# Design review: a minibinder against a Rhodobacterales SRPBCC family protein

## The starting interface

The starting design was a helical minibinder of 63 residues, modelled against an SRPBCC family protein from Rhodobacterales. All structures and binding effects described here were predicted by computer, and none was measured experimentally.

Target sequence: MPRVFYSAILKAPSDRIWQVLRDFGGLHRWLPGVVQCAVEDGCRGDQVGAVRQLVVRDGGAFREQLVALSDYDLTLAYTILEAPFALTDHLAELRVIPVTEGGGSFVGWSAEFNCPTTSHDKTSRFMVDEVFRPGLTALERGLTT

Starting binder sequence: SEMTVEELAEYVEDMAEEDVKENGGDDDDLELLLFFLRMILARYLAEGGSSEDFKNAVKDFLN

Folding the sequences together gives this model.
Amino acid sequence: MPRVFYSAILKAPSDRIWQVLRDFGGLHRWLPGVVQCAVEDGCRGDQVGAVRQLVVRDGGAFREQLVALSDYDLTLAYTILEAPFALTDHLAELRVIPVTEGGGSFVGWSAEFNCPTTSHDKTSRFMVDEVFRPGLTALERGLTT
Amino acid sequence: SEMTVEELAEYVEDMAEEDVKENGGDDDDLELLLFFLRMILARYLAEGGSSEDFKNAVKDFLN
Repeated sequence: MPRVFYSAILKAPSDRIWQVLRDFGGLHRWLPGVVQCAVEDGCRGDQVGAVRQLVVRDGGAFREQLVALSDYDLTLAYTILEAPFALTDHLAELRVIPVTEGGGSFVGWSAEFNCPTTSHDKTSRFMVDEVFRPGLTALERGLTT
Repeated sequence: SEMTVEELAEYVEDMAEEDVKENGGDDDDLELLLFFLRMILARYLAEGGSSEDFKNAVKDFLN
């Protein structure tokens, strides 16, 4: 089962980063390529069990479920319920840790998943290069401008 | 020498099919790869990259 991890130190306070991340229905406001996102069934965007529907530009629709959120630990985890391709056993986590020296914040983004073995490397590289890295870059840009 | 969006889309399909065939993948591998390459194409079109830059990005991704 492949696992990917990407992290960066963002030049923004941890509480501001966390307020963006903890809003599960607000993904389109910070993650590049997401053009629509809403939480189903009137759930709050910080409610464990909430499902978000999102649409990716030219890439289709996903349904994802919030499976854990801790305001104390600044951590959330989610899983993909539906995707326009074969991906199973998906679990992703975002974690924020304040960095006292320098005043920035560590943000880590991980995922584990299963897919066809011949696609493990490409799927892993896509997640880092086209989602996680650009996502954390855009998150920082939105908080510092 | 610049390719149209339709030509780039066909290029993506051809490259994905060729890669899956060479690597012994199935329809699930093809669906994944098509999604990835279409997302990379969408990014290149949004950023205004050249067709040659896009083709090189596809080759790098597939290797």

Most of the interface came from binder helix 2. Its Leu32, Phe35, Phe36 and Met39 covered a hydrophobic patch that included target Val56, Phe85 and Phe126. On either side, binder Asp29 hydrogen-bonded to target Thr118 and Ser119, and binder Arg43 formed a salt bridge with target Glu130. Binder Asp19 in helix 1 paired with target Lys122, against which Phe61 and Leu62 of binder helix 3 also rested.

Each mutant carried substitutions in the binder and was compared with the baseline, the best design up to that point.

## Along helix 2

Asp29Val and Glu31Val together made predicted binding much weaker. Early in helix 2, Asp29 had hydrogen-bonded to target Thr118 and Ser119, while Glu31 only grazed target Pro84 and Phe85. The mutant could not be placed reliably on the target. Valine's inability to form side-chain hydrogen bonds was a plausible cause, though neither substitution was tested alone.

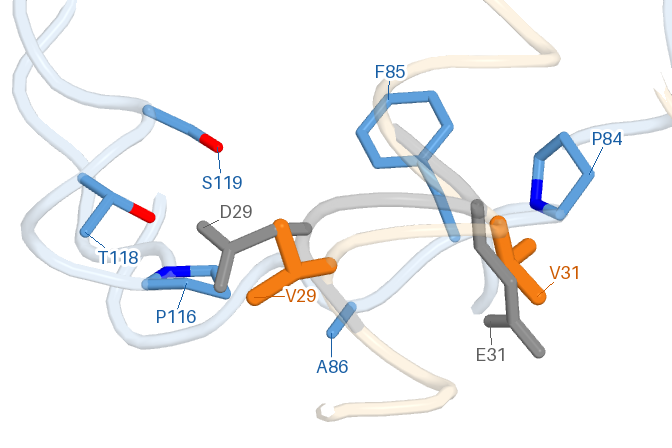
Asp29Val and Glu31Val, with old side chains in gray, new ones in orange, and target residues including Phe85, Thr118 and Ser119 in blue. Throughout, dashed lines are the polar contacts of just the one model drawn; the description keeps to bonds found in a majority of the models.

Leu33Phe had a negative predicted effect. The leucine had rested against target Lys122, and the phenylalanine kept that contact while also reaching target Ser119. A bulky ring may have suited these polar neighbors poorly.

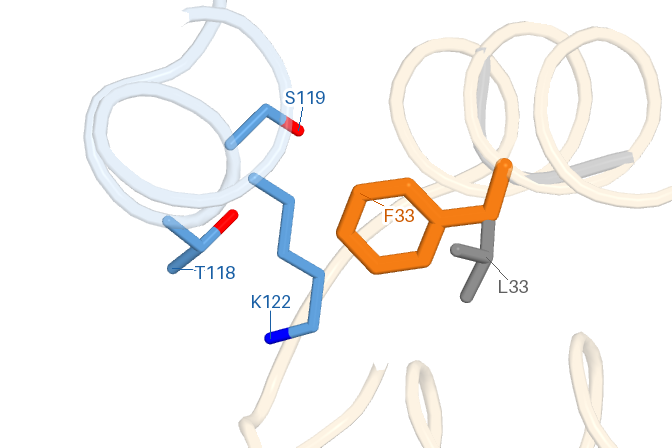
Leu33Phe beside target Thr118, Ser119 and Lys122.

With Ala42Phe, predicted binding was stronger, and this mutant became the baseline. Both side chains lay against target Asp58, but the ring probably covered more of that loop. Other helix 2 residues also gained contacts: Leu32 with target Ser119, Phe35 with target Val56, and Phe36 with target Phe85.

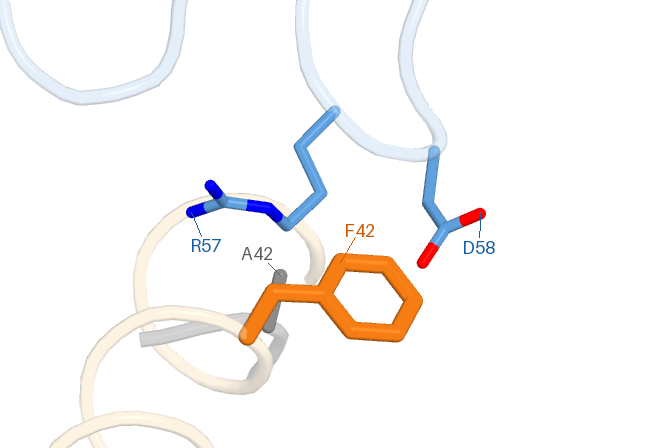
Ala42Phe beside target Arg57 and Asp58.

## The central patch and the binder's C-terminal end

The predicted effect of Phe36Trp with Leu62Asp was strongly negative. The larger ring left target Phe85 and Lys122 and reached target Met127, Glu130 and Val131. Binder Leu33, Phe35 and Met39 all lost contacts, suggesting that tryptophan disturbed the seating of helix 2. In helix 3, Asp62 made only glancing contact, as the baseline's leucine had.

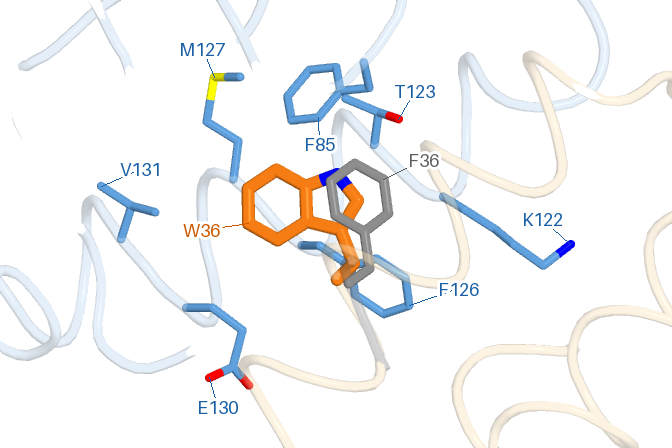
Phe36Trp among target Phe85, Lys122, Phe126, Met127 and Val131.

Leu33Gln with Phe35Leu gave far weaker predicted binding. Binder Leu33 had leaned on target Lys122, and binder Phe35 had nestled among target Val56, Gly59, Phe62, Pro84, Phe85 and Phe126. Leucine may have underfilled that hydrophobic site, but there was no dependable model of the complex to inspect.

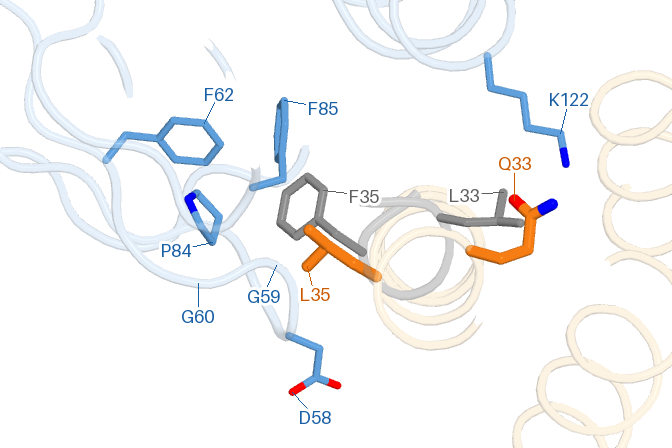
Phe35Leu and Leu33Gln with target Phe62, Pro84, Phe85 and Lys122.

Asn63Phe left predicted binding essentially unchanged and was not kept. The binder's terminal asparagine had only brushed target Arg125, and the phenylalanine found no lasting partner, consistent with a position outside the interface.

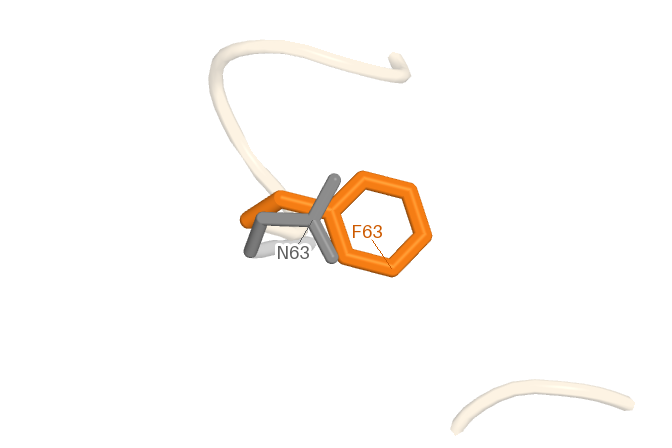
Asn63Phe, with no target residue near enough to be drawn.

Combining Met39Leu and Phe61Glu had a large negative predicted effect. Binder Met39 had lain against target Val56 and Phe126, whereas leucine only skimmed target Val56 and Glu130. Binder Glu61 kept the backbone hydrogen bond to target Arg125, but lost the ring's contact with target Lys122 and sat near acidic target Asp129 and Glu130. Looser packing and charge repulsion could both have contributed.

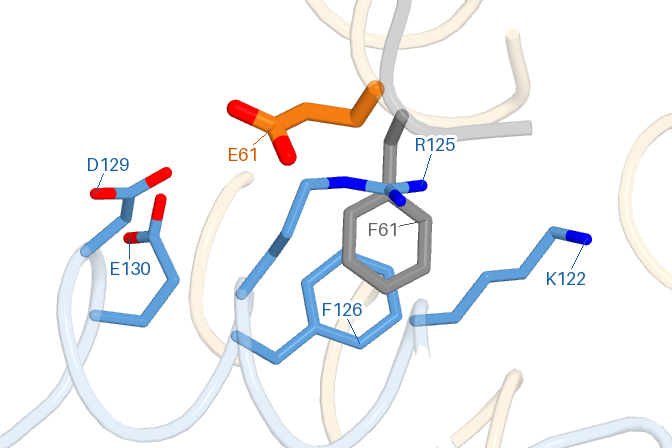
Phe61Glu with target Arg125, Phe126, Asp129 and Glu130.

## The edges of the hydrophobic patch

Predicted binding was much weaker with Glu31Arg and Leu32Phe. Binder Arg31 lost the glutamate's faint contacts, while binder Phe32 stayed on target Phe85 and Ser119 but traded target Cys115 for Lys122. Despite gains elsewhere, binder Asp19 lost its salt bridge to target Lys122, and binder Asp29 its hydrogen bond to target Thr118. The ring may have crowded this polar edge, though the charge reversal could also have mattered.

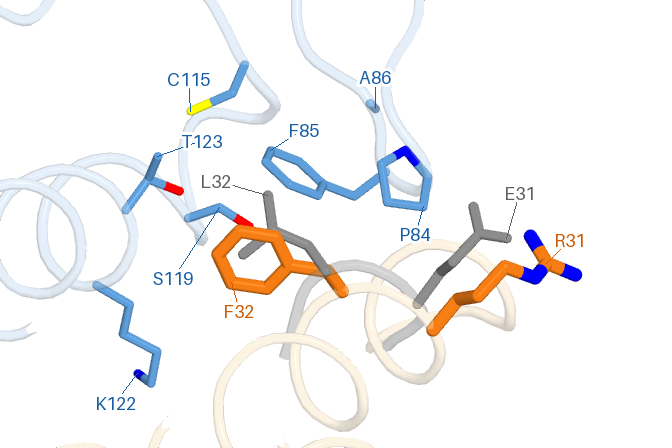
Leu32Phe and Glu31Arg near target Phe85, Cys115, Ser119 and Lys122.

Ile40Val alone had a strongly negative predicted effect. Both side chains met target Glu130. Farther along the helix, binder Asp28 lost contact with target Ala86, and binder Asp29 lost its hydrogen bond to target Ser119. The helix may have shifted, but the local contacts did not explain so large a loss.

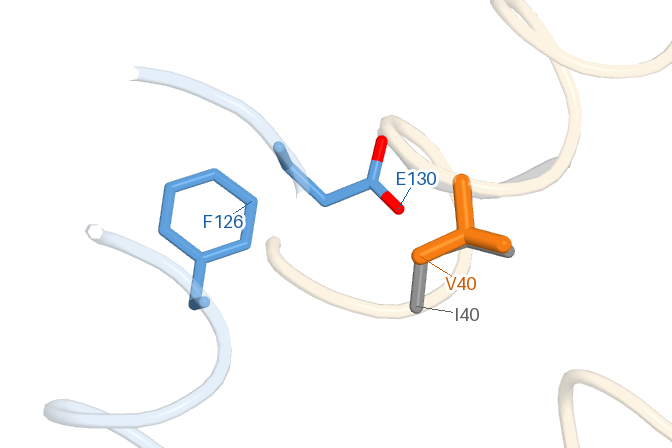
Ile40Val beside target Phe126 and Glu130.

Leu62Gln weakened predicted binding. The glutamine in helix 3 made fuller contact with target Lys122 than the leucine had, so the contacts offered no clear explanation.

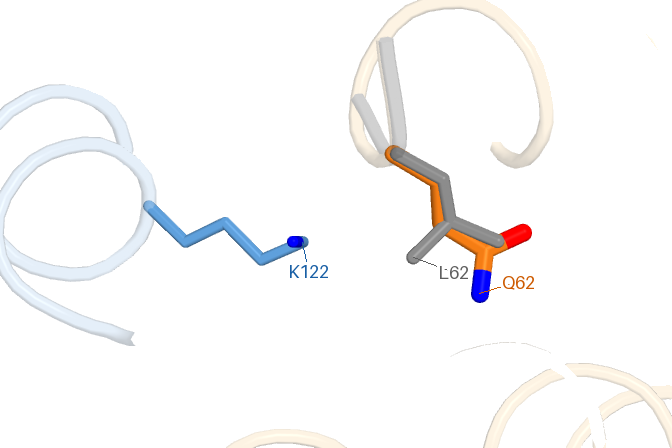
Leu62Gln beside target Lys122.

Leu32Ile with Ala46Glu had a positive predicted effect, and both joined Phe42 in the baseline. Binder Ile32 stayed on target Phe85 and Ser119 and exchanged target Cys115 for Pro116. Late in helix 2, where alanine had made no persistent contact, Glu46 formed a salt bridge with target Arg57. That charge pair was a plausible source of the gain, but its share could not be separated from the repacking at position 32.

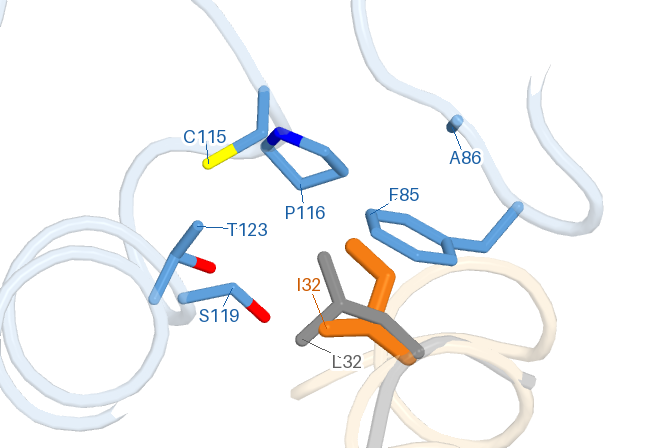
Leu32Ile among target Phe85, Cys115, Pro116 and Ser119.

## Around target Phe85 and Phe126

Asp28Ile paired with Phe36Trp made predicted binding far weaker. Binder residue 28 moved from target Ala86 to Pro116. The tryptophan hydrogen-bonded to target Thr123 but lost the phenylalanine's contact with target Lys122. This again suggested that tryptophan was too bulky, although both tests included another substitution.

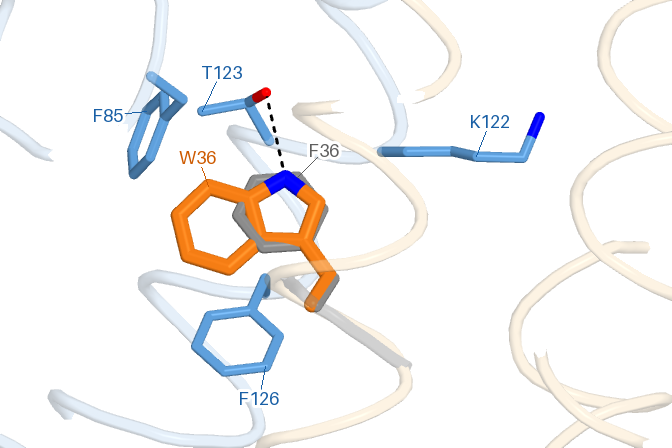
Phe36Trp with target Phe85, Lys122, Thr123 and Phe126.

For Phe35Val with Ile40Leu, the predicted effect was strongly negative. Valine reached only target Gly59 and Phe85, giving up the ring's contacts with target Val56, Phe62, Pro84 and Phe126. Binder Leu40 still met target Glu130. An underfilled site at position 35 was a likely factor, but position 40 had already proved sensitive on its own.

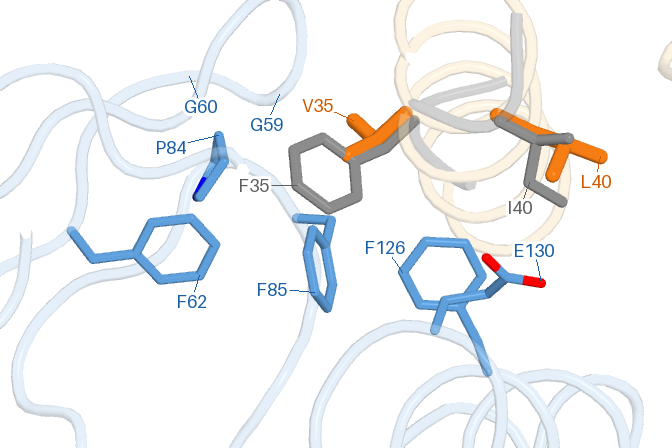
Phe35Val and Ile40Leu with target Phe62, Phe85, Phe126 and Glu130.

Much weaker predicted binding followed Phe35Leu with Glu46Asp. Binder Asp46 preserved the salt bridge to target Arg57, whereas binder Leu35 lost target Val56, Phe62 and Phe126. This pointed toward the missing aromatic ring, without ruling out a cost from the shorter acid.

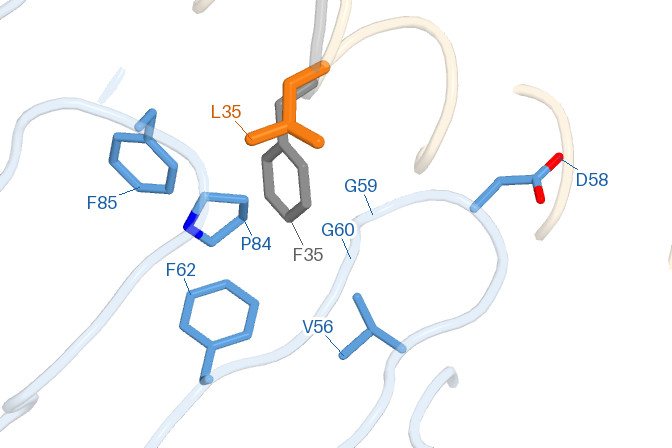
Phe35Leu among target Val56, Gly59, Phe62, Pro84 and Phe85.

Asn23Glu and Phe36Leu together strengthened predicted binding, and both were carried forward. In helix 1, Asn23 had scarcely reached target Thr118 and Lys122, but Glu23 formed a salt bridge with that lysine. Binder Leu36 kept target Lys122 and Phe126 while releasing target Phe85 and Thr123, and target Phe126 gained binder Ile40 as a partner while losing binder Phe35. The added charge pair may have helped; whether leucine was beneficial or merely tolerated remained open.

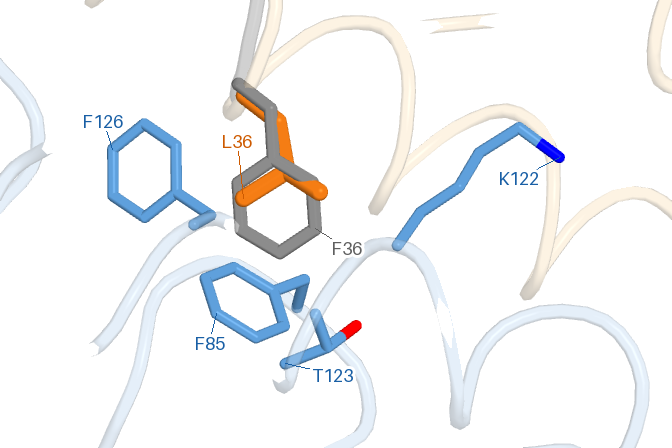
Phe36Leu with target Phe85, Lys122, Thr123 and Phe126.

## The target helix and the loops around it

Asp28Trp with Phe61Gln had a large negative predicted effect. Binder Asp28 had rested on target Ala86, and binder Phe61 against target Lys122 and Phe126. No trustworthy binding arrangement emerged, so added bulk at position 28 and lost hydrophobic cover at position 61 were only possible explanations.

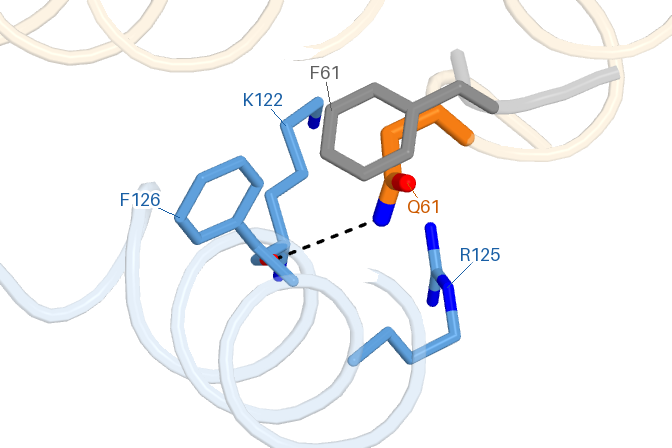
Phe61Gln beside target Lys122, Arg125 and Phe126.

Predicted binding became far weaker with Leu36Asn and Arg43Tyr. Binder Asn36 lost target Lys122 and placed a polar amide against target Phe126. Binder Tyr43 gave up the salt bridge to target Glu130, instead lying on target Pro32 and Gly33 and hydrogen-bonding to the proline's backbone. These new contacts apparently could not offset the lost charge pair and hydrophobic surface.

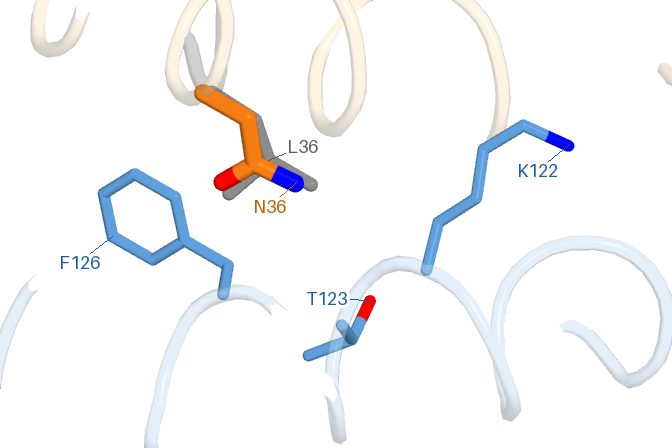
Leu36Asn with target Lys122, Thr123 and Phe126.

The predicted effect of Phe42Asp with Arg43Asn was negative. A ring that had covered target Arg57 and Asp58 gave way to a negative charge near that aspartate, and the salt bridge from binder position 43 to target Glu130 became a hydrogen bond. Both changes probably worsened the electrostatic match.

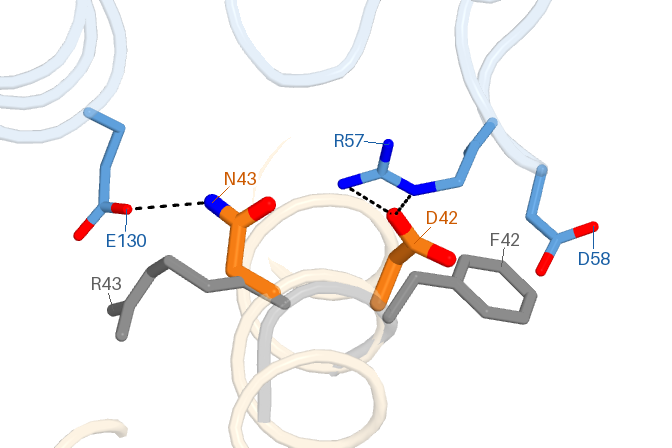
Phe42Asp and Arg43Asn with target Arg57, Asp58 and Glu130.

## The whole interface

The best design carried Asn23Glu, Leu32Ile, Phe36Leu, Ala42Phe and Ala46Glu. Its predicted binding was much stronger than that of the starting design, and its interface was modelled with confidence.

Final binder sequence: SEMTVEELAEYVEDMAEEDVKEEGGDDDDLEILLFLLRMILFRYLEEGGSSEDFKNAVKDFLN

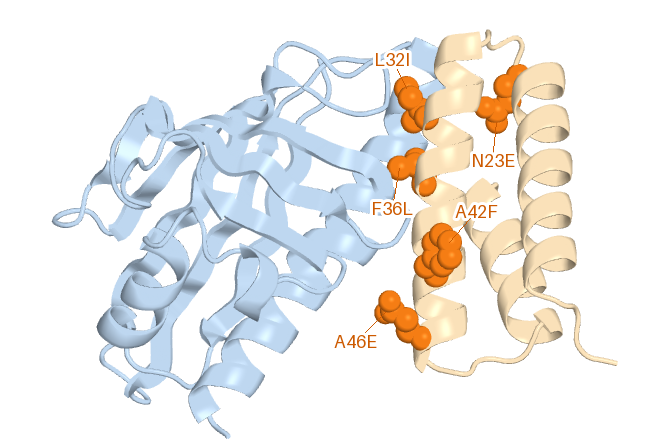
The final complex, with the target in pale blue, the binder in pale orange, and side chains that differ from the start as orange spheres.

The predictions favored a closely fitted hydrophobic face on binder helix 2: an aromatic Phe35 beside target Phe62 and Phe85, aliphatic Ile32 and Met39, and leucine or phenylalanine at position 36 against target Phe126. Single substitutions supported leucine over phenylalanine at 33, isoleucine over valine at 40, and phenylalanine over alanine at 42. In helix 3, hydrophobic Phe61 and Leu62 were preferred.

Around that face, the predictions favored complementary polar groups: binder Asp19 and Glu23 for target Lys122, binder Arg43 for target Glu130, binder Glu46 for target Arg57, and binder Asp29 for target Thr118 and Ser119. On evidence mostly from paired substitutions, they disfavored binders with smaller side chains at 35, tryptophan or asparagine at 36, hydrophobic replacements at 28 or 29, a ring at 32, polar residues at 61 or 62, or an acid at 42 facing target Asp58.